Biochemist: The target is an FHA domain-containing protein from a Gammaproteobacteria bacterium: MAKLILTHDGVNLRDYPLDKDRVSLGRKPENEIQLDDAAVSSTHVVFDRVESSYLEDHYDYYIEDMNSTNGTMVNAIGVDRQLLKHGDVVQVGKHKFLFDSGTGELAETAIYLPDND

The starting binder is a nanobody: QVKLQQSGGGLVQPGGSLRLSCAASESIPGDNVMGWYRQAPGNQRELVATIFINGRMQYADSVKGRFTISRDNAKNTVYLQMNNLEPGDTAVYYCNLLVLSRTGTIESYWGQGTQVTVSS

Computed backbone of the complex, before any changes:
Amino acid sequence: MAKLILTHDGVNLRDYPLDKDRVSLGRKPENEIQLDDAAVSSTHVVFDRVESSYLEDHYDYYIEDMNSTNGTMVNAIGVDRQLLKHGDVVQVGKHKFLFDSGTGELAETAIYLPDND
Amino acid sequence: QVKLQQSGGGLVQPGGSLRLSCAASESIPGDNVMGWYRQAPGNQRELVATIFINGRMQYADSVKGRFTISRDNAKNTVYLQMNNLEPGDTAVYYCNLLVLSRTGTIESYWGQGTQVTVSS
Repeated sequence: MAKLILTHDGVNLRDYPLDKDRVSLGRKPENEIQLDDAAVSSTHVVFDRVESSYLEDHYDYYIEDMNSTNGTMVNAIGVDRQLLKHGDVVQVGKHKFLFDSGTGELAETAIYLPDND
Repeated sequence: QVKLQQSGGGLVQPGGSLRLSCAASESIPGDNVMGWYRQAPGNQRELVATIFINGRMQYADSVKGRFTISRDNAKNTVYLQMNNLEPGDTAVYYCNLLVLSRTGTIESYWGQGTQVTVSS
């Protein structure tokens, strides 16, 4: 099961499963992932899962910025829409998330991650 | 305002042991994580170990099997037992408390730092 892991200073704080075809993230409570962050738009970004055409019973996960005021970054680079790869670092406002595809290994021990700005 | 008071540390020979302690000034309701970071001169501060209020733990690979984090919720205190110390463990160790809201707001509190020196 793919998920986003909220991180802070290398600590994995909370898991957000990507268990729907579309998961929204934004400031408003209508989003599947709500962030109380003034730098986050009402609906800031969505995560789409699409069945892989190459690997049966596997999903590809896309991140798409919903014309947010402050943008969305993946590995410190601004994105519009992009395929997520295991271990990608997503930044929305002050929040950083690690993408866990569910097919790679992220150690139970701490994983060094960029500082939260 | 939560304050974190650290104790322990000092000078020890390679292979030795030390125990660090860090007490929070008050009980912290809700989700929180206590832990330890360290910083050697010229390096970035790095995570050593964390322990959640529910007992879930994380360790840096460099300390796995040698360090043990523990927590006494009744005393609002976190401990770091450091065994088989190596010169590379020499650093200032900082206690940290993270308080996480349901909507992702993070409040971070730091202790004053404690020097650990591993030298023959």

Numbering is sequential along each chain, with no antibody scheme. Where do they meet?

Structural biologist: Along the target's strand and loop residues from His8 to Arg14, and at Gln34, Asp36 and His95. The binder's CDR3 loop supplies much of the contact, helped by CDR1, CDR2 and the framework. All structures and outcomes here are computed, and none is measured.

Biochemist: The first round changes the binder's aspartate 31 to serine and glycine 104 to arginine. What happens?

Structural biologist: It ranks far lower than the start, which remains our reference, the best design so far. In CDR1, Asp31 forms a salt bridge with target Arg14, while in CDR3 the Gly104 backbone hydrogen-bonds to target His95. The variant has no reliable pose, but lost charge, added bulk or both could be responsible.

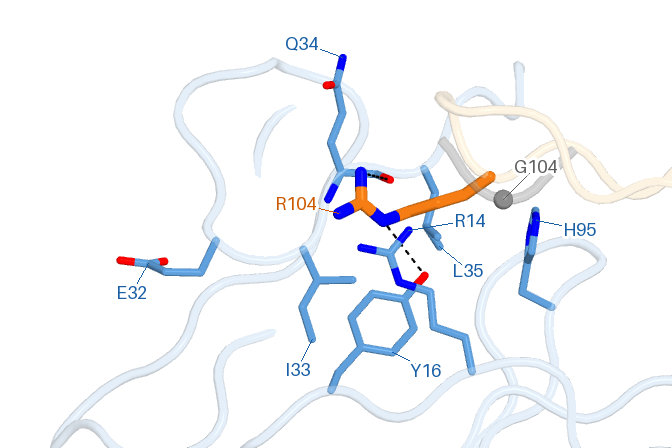
Glycine 104 to arginine, with the old residue gray, the new orange, and target residues including Arg14, Tyr16 and His95 blue. Here and below, any dashes link polar atoms that lie close in one sampled model; the discussion ignores those that don't recur across predictions.

Biochemist: What about leucine 100 to glutamate?

Structural biologist: The predicted effect is negative. Leu100, in CDR3, rests against target Leu13 and Arg14. The new arrangement is uncertain, but this spot seems to prefer a hydrophobic side chain to an acid, despite the nearby arginine.

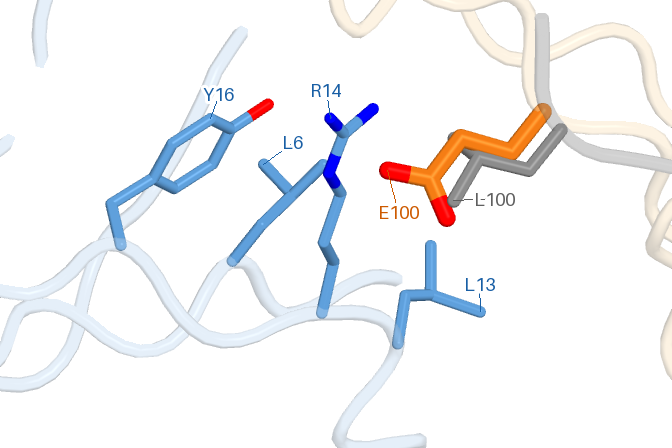
Leucine 100 to glutamate, near target Leu6, Leu13, Arg14 and Tyr16.

Biochemist: And leucine 100 to glycine with threonine 103 to valine?

Structural biologist: That pair comes out far behind in the prediction. Glycine removes the side chain covering target Leu13 and Arg14. Thr103 lies against target Gln34 and Asp36, sharing a backbone hydrogen bond with the latter, and valine replaces its hydroxyl with a methyl. Either loss could matter, and no dependable pose helps separate them.

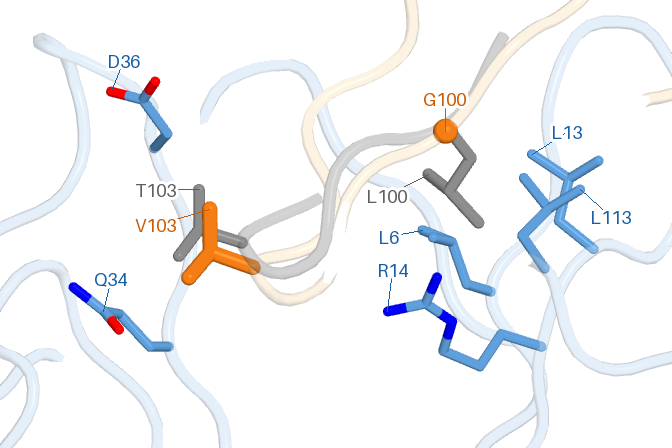
Leucine 100 to glycine and threonine 103 to valine, with target Leu13, Arg14, Gln34 and Asp36.

Biochemist: How does glycine 104 to phenylalanine fare?

Structural biologist: It ranks lower. Glycine reaches target His95 through its backbone, and an aromatic ring may crowd that approach. This is an inference, since the variant cannot be placed confidently.

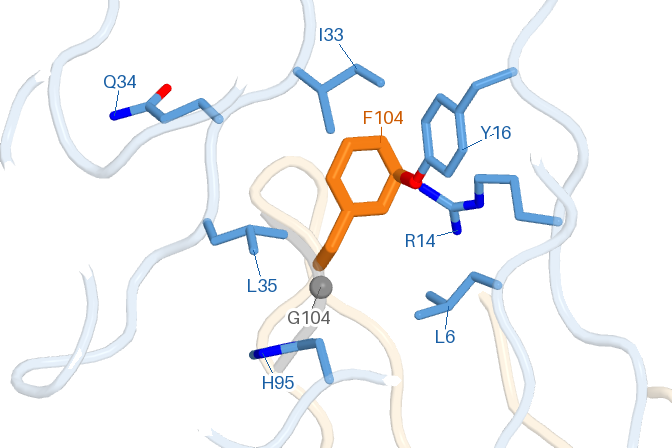
Glycine 104 to phenylalanine, among target Leu6, Tyr16, Leu35 and His95.

Biochemist: What does serine 108 to aspartate do?

Structural biologist: The predicted effect is neutral, so serine stays. This CDR3 residue only grazes target His8, whereas aspartate hydrogen-bonds to it, and binder Leu100 gains contact with target Leu6. However, the new acid sits near target Asp9, and repulsion may cancel those gains.

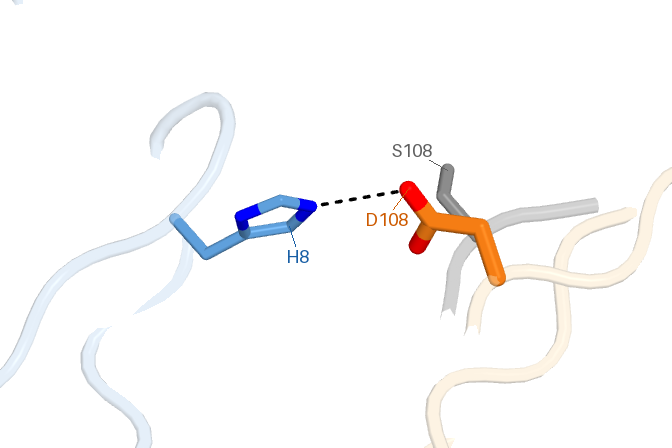
Serine 108 to aspartate, beside target His8.

Biochemist: Take arginine 102 to tyrosine with isoleucine 106 to leucine.

Structural biologist: Together they come out behind in the prediction. In the reference CDR3, the Arg102 backbone bonds to target Arg14, and Ile106 nestles against target His8 and Leu13. Different branching or a new ring might disturb that fit, but the variant's geometry is too uncertain to tell.

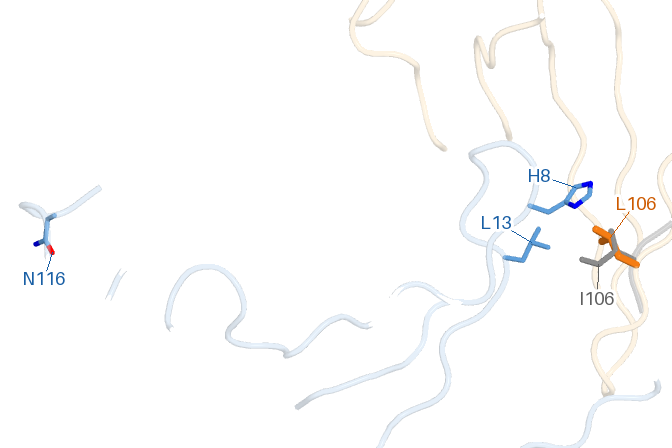
Isoleucine 106 to leucine, with target His8 and Leu13.

Biochemist: And phenylalanine 52 to isoleucine with threonine 103 to histidine?

Structural biologist: This design ranks lower. Phe52, in CDR2, leans on target Leu13, and isoleucine offers less surface. Histidine may fit less easily than threonine against target Gln34 and Asp36. No trustworthy pose emerges, and neither substitution can be singled out.

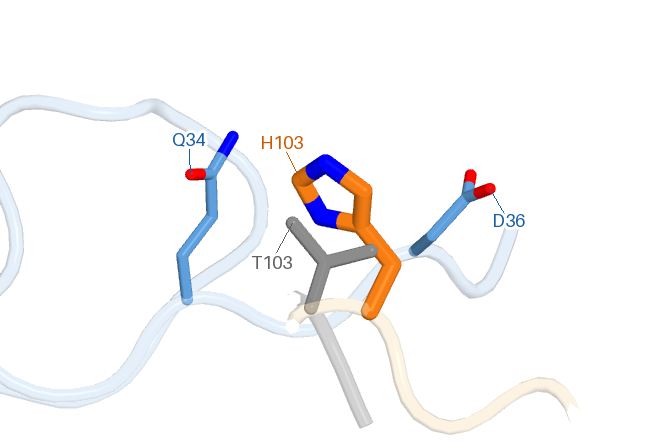
Threonine 103 to histidine, beside target Gln34 and Asp36.

Biochemist: What about glycine 104 to arginine alone?

Structural biologist: The predicted effect is strongly negative. So this substitution can cause a large drop even with binder Asp31 intact. Its contacts are unresolved, but a long, charged side chain probably fits poorly where the backbone meets target His95.

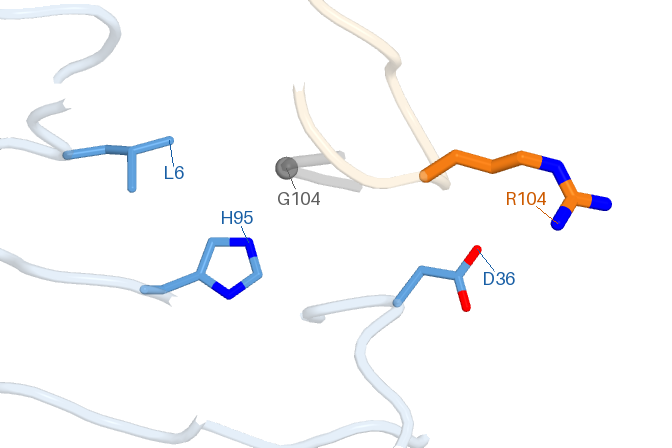
Glycine 104 to arginine, laid onto the earlier design's pose, with target Leu6, Asp36 and His95.

Biochemist: Suppose valine 99 to isoleucine accompanies serine 108 to aspartate.

Structural biologist: The pair ranks about level with the reference and is not kept. Neither residue at CDR3 position 99 touches the target steadily. Asp108 again bonds to target His8 while approaching the like charge of Asp9, suggesting the same trade-off.

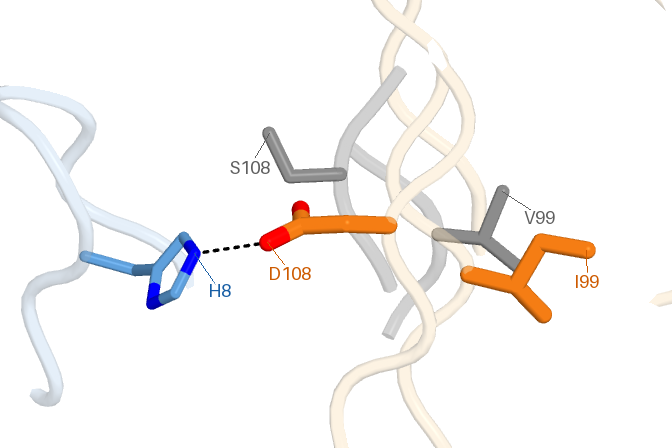
Valine 99 to isoleucine and serine 108 to aspartate, with target His8.

Biochemist: How about aspartate 31 to tyrosine and serine 101 to aspartate?

Structural biologist: They fall far behind in the prediction. Both original residues hold target Arg14, Asp31 by charge and Ser101 through its backbone. The variant has no convincing placement, but an acid at 101 apparently cannot stand in for the one at 31 in this combination.

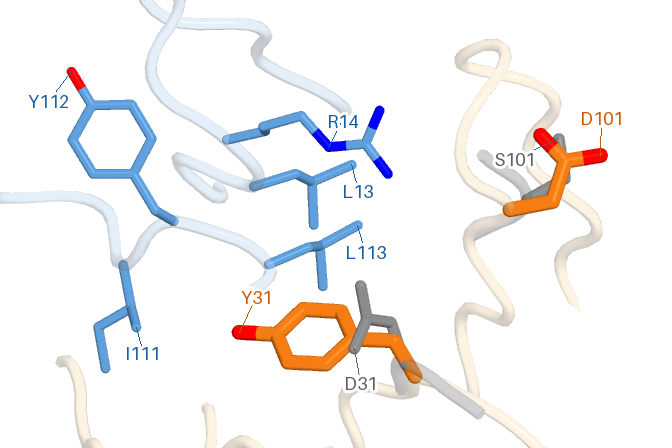
Aspartate 31 to tyrosine and serine 101 to aspartate, with target residues including Leu13 and Arg14.

Biochemist: And leucine 100 to glutamate with threonine 105 to arginine?

Structural biologist: That ranks lower. Thr105, in CDR3, only brushes target Asp36 and His95, and the new contacts cannot be read reliably. Since Glu100 is unfavorable alone, losing leucine's packing against target Leu13 and Arg14 is the simplest explanation.

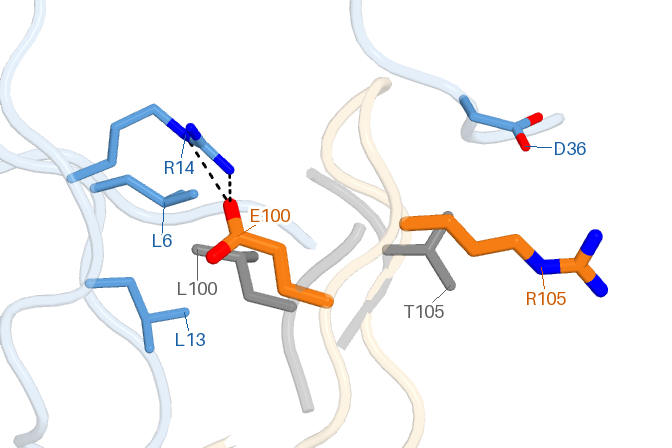
Leucine 100 to glutamate and threonine 105 to arginine, with target Leu13, Arg14 and Asp36.

Biochemist: What if threonine 105 to arginine comes with phenylalanine 52 to leucine?

Structural biologist: The prediction is essentially unchanged, and the reference stands. Leu52 still meets target Leu13, now joined by binder Val33, and Arg105 forms a salt bridge with target Asp36. Meanwhile, framework Tyr37 loses its packing and hydrogen bond with target Asp9, which may offset the gains.

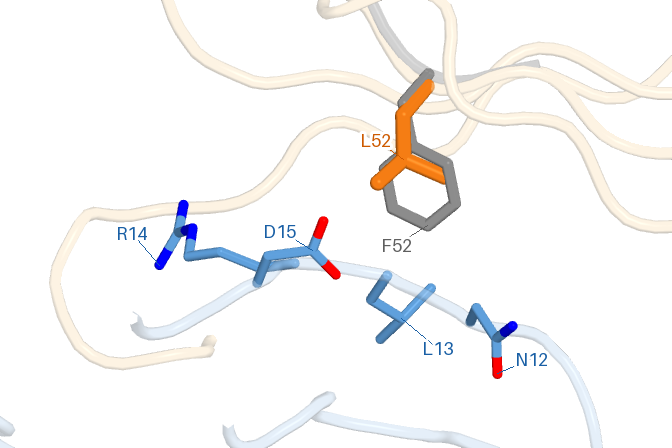
Phenylalanine 52 to leucine, with the old binder laid onto the new pose near target Asn12, Leu13 and Arg14.

Biochemist: What comes of tyrosine 59 to histidine?

Structural biologist: It ranks about the same and is left out. Neither side chain at this CDR2 position makes a lasting target contact, which fits the lack of effect.

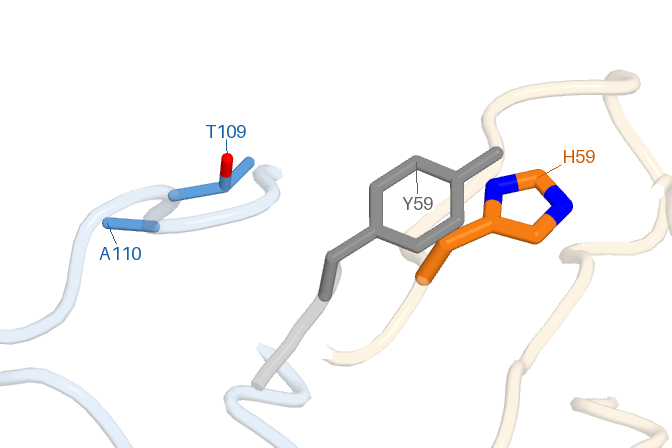
Tyrosine 59 to histidine, with target Thr109 and Ala110.

Biochemist: And serine 101 to valine with serine 108 to glycine?

Structural biologist: Their predicted effect is negative. Branched valine could strain the backbone that bonds to target Arg14, while glycine could loosen the loop near target His8. Without a settled pose, both remain guesses.

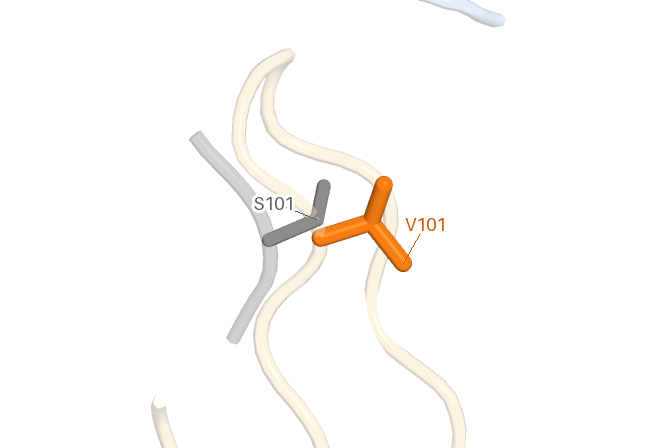
Serine 101 to valine, with no target residue close enough to be drawn.

Biochemist: What about aspartate 31 to glutamate?

Structural biologist: It ranks higher and becomes the reference. Both acids form the salt bridge with target Arg14, so the contacts alone don't explain the gain. Glutamate's extra methylene may let the charges meet more comfortably.

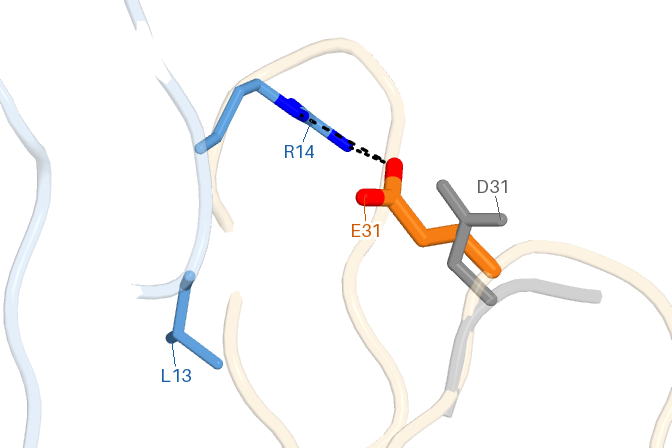
Aspartate 31 to glutamate, near target Leu13 and Arg14.

Biochemist: How do arginine 102 to proline and glycine 104 to alanine fare?

Structural biologist: They come out ahead in the prediction, and both join Glu31 in the reference. The backbone bonds persist, from 102 to target Arg14 and from 104 to target His95. Proline and alanine each restrict backbone motion more than the residues they replace, so they may steady the loop, though their separate contributions are unknown.

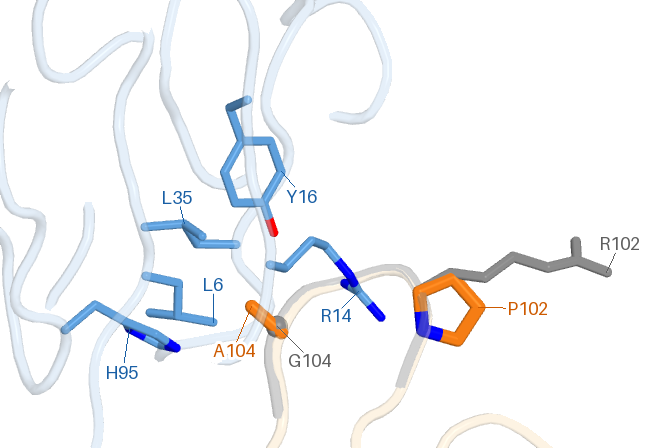
Arginine 102 to proline and glycine 104 to alanine, with target Leu6, Arg14, Tyr16, Leu35 and His95.

Biochemist: And valine 33 to alanine with valine 99 to isoleucine?

Structural biologist: The predicted effect is positive, and both carry forward. Val33, in CDR1, only skims target Val11 and Leu13, and neither Ala33 nor Ile99 has a steady target contact. Elsewhere, binder Leu98 gains packing against target Leu13, while framework Leu47 loses it with target Gly10. The benefit may be indirect, through how the loops settle. Ile99 also appears in an earlier neutral pair, but that doesn't isolate Ala33.

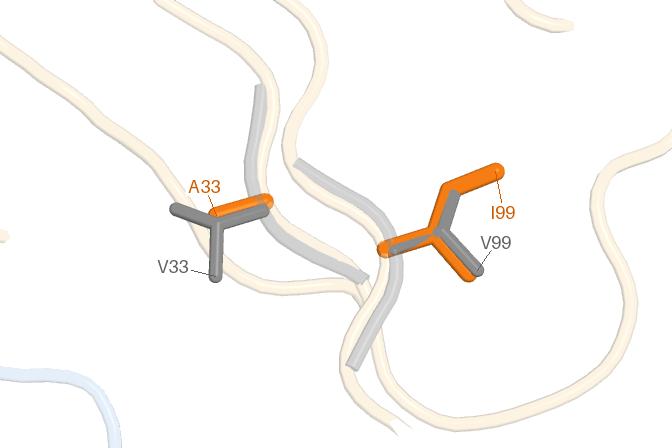
Valine 33 to alanine and valine 99 to isoleucine, with the old binder laid onto the new pose and no target residue near enough to draw.

Biochemist: What about phenylalanine 52 to leucine with serine 108 to histidine?

Structural biologist: That ranks far lower, so neither is kept. The pose shifts, and position 52 trades target Val11 and Leu13 for Asn12. His108 hydrogen-bonds to target His8, binder Ile53 meets target Leu13, and Leu100 gains packing with target Leu6 and a backbone bond to Arg14. But binder Tyr37 loses its hold on target Asp9, and Arg56 its bond to the target's Asn12 backbone. Leu52 and the Tyr37 loss are both tolerated in an earlier round, so the wider rearrangement may be what costs so much.

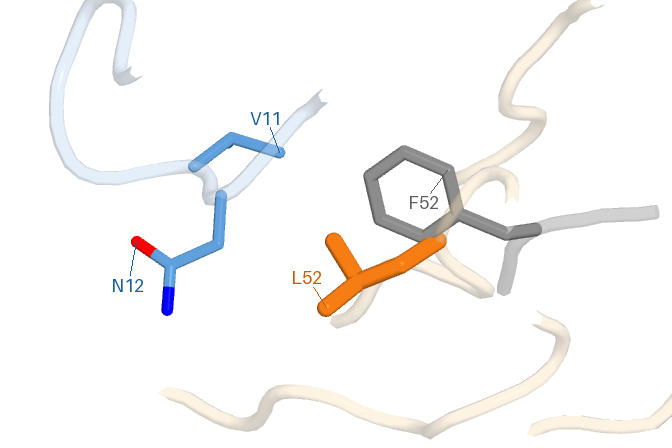
Phenylalanine 52 to leucine, with the old binder laid onto the new pose beside target Val11 and Asn12.

Biochemist: And proline 102 to arginine with alanine 104 to leucine?

Structural biologist: The pair comes out far behind in the prediction, leaving the reference unchanged. Leu104 keeps the bond to target His95 and adds packing against Leu6, Arg14, Tyr16 and Leu35. Yet binder positions 101 and 102 lose their backbone bonds to target Arg14, and Leu98 loses contact with target Leu13. Arg102 makes its bond in the starting design, so I suspect leucine's bulk displaces the loop, although losing proline may contribute.

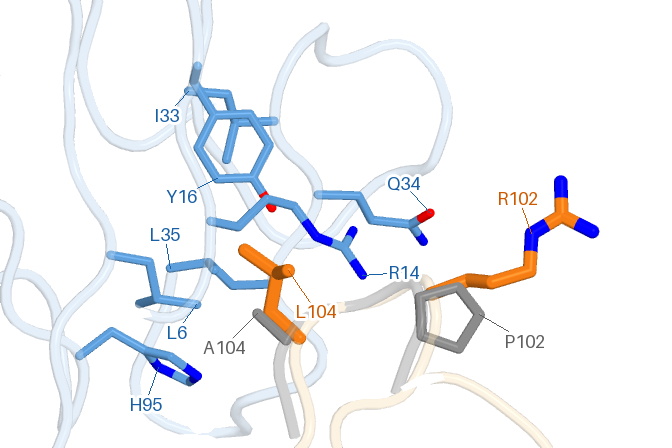
Proline 102 to arginine and alanine 104 to leucine, among target Leu6, Arg14, Tyr16, Leu35 and His95.

Biochemist: Which design is best overall?

Structural biologist: The one carrying Glu31, Ala33, Ile99, Pro102 and Ala104. It ranks far higher than the start, with a confidently predicted interface: QVKLQQSGGGLVQPGGSLRLSCAASESIPGENAMGWYRQAPGNQRELVATIFINGRMQYADSVKGRFTISRDNAKNTVYLQMNNLEPGDTAVYYCNLLILSPTATIESYWGQGTQVTVSS

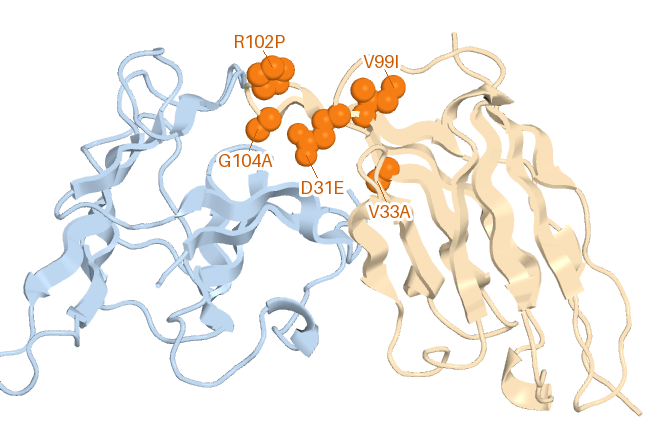
The whole final complex, with the target pale blue, the binder pale orange and side chains that differ from the start as orange spheres.

Biochemist: So what does this target want from a binder?

Structural biologist: The predictions favor holding target Arg14 with an acid at binder position 31, preferably glutamate, and with the backbone of Ser101 and Pro102. Hydrophobic binder residues Phe52, Leu98, Leu100 and Ile106 cover the patch around target His8, Val11 and Leu13, with Leu47 and Thr50 also against Val11. Binder Tyr37, Arg56 and Gln58 hydrogen-bond to the target backbone between Asp9 and Leu13, while Thr103 bonds to target Asp36.

Near target His95, they favor a small residue at 104, with alanine alongside Pro102 doing best, and away from direct contact they favor Ala33 and Ile99 as a pair. They disfavor bulk at 104, glutamate at 100, and the combinations that remove the acid at 31, strip the side chain from 100 or replace Thr103. Extra contacts are no guarantee of stronger predicted binding, especially when they come at the expense of existing backbone hydrogen bonds.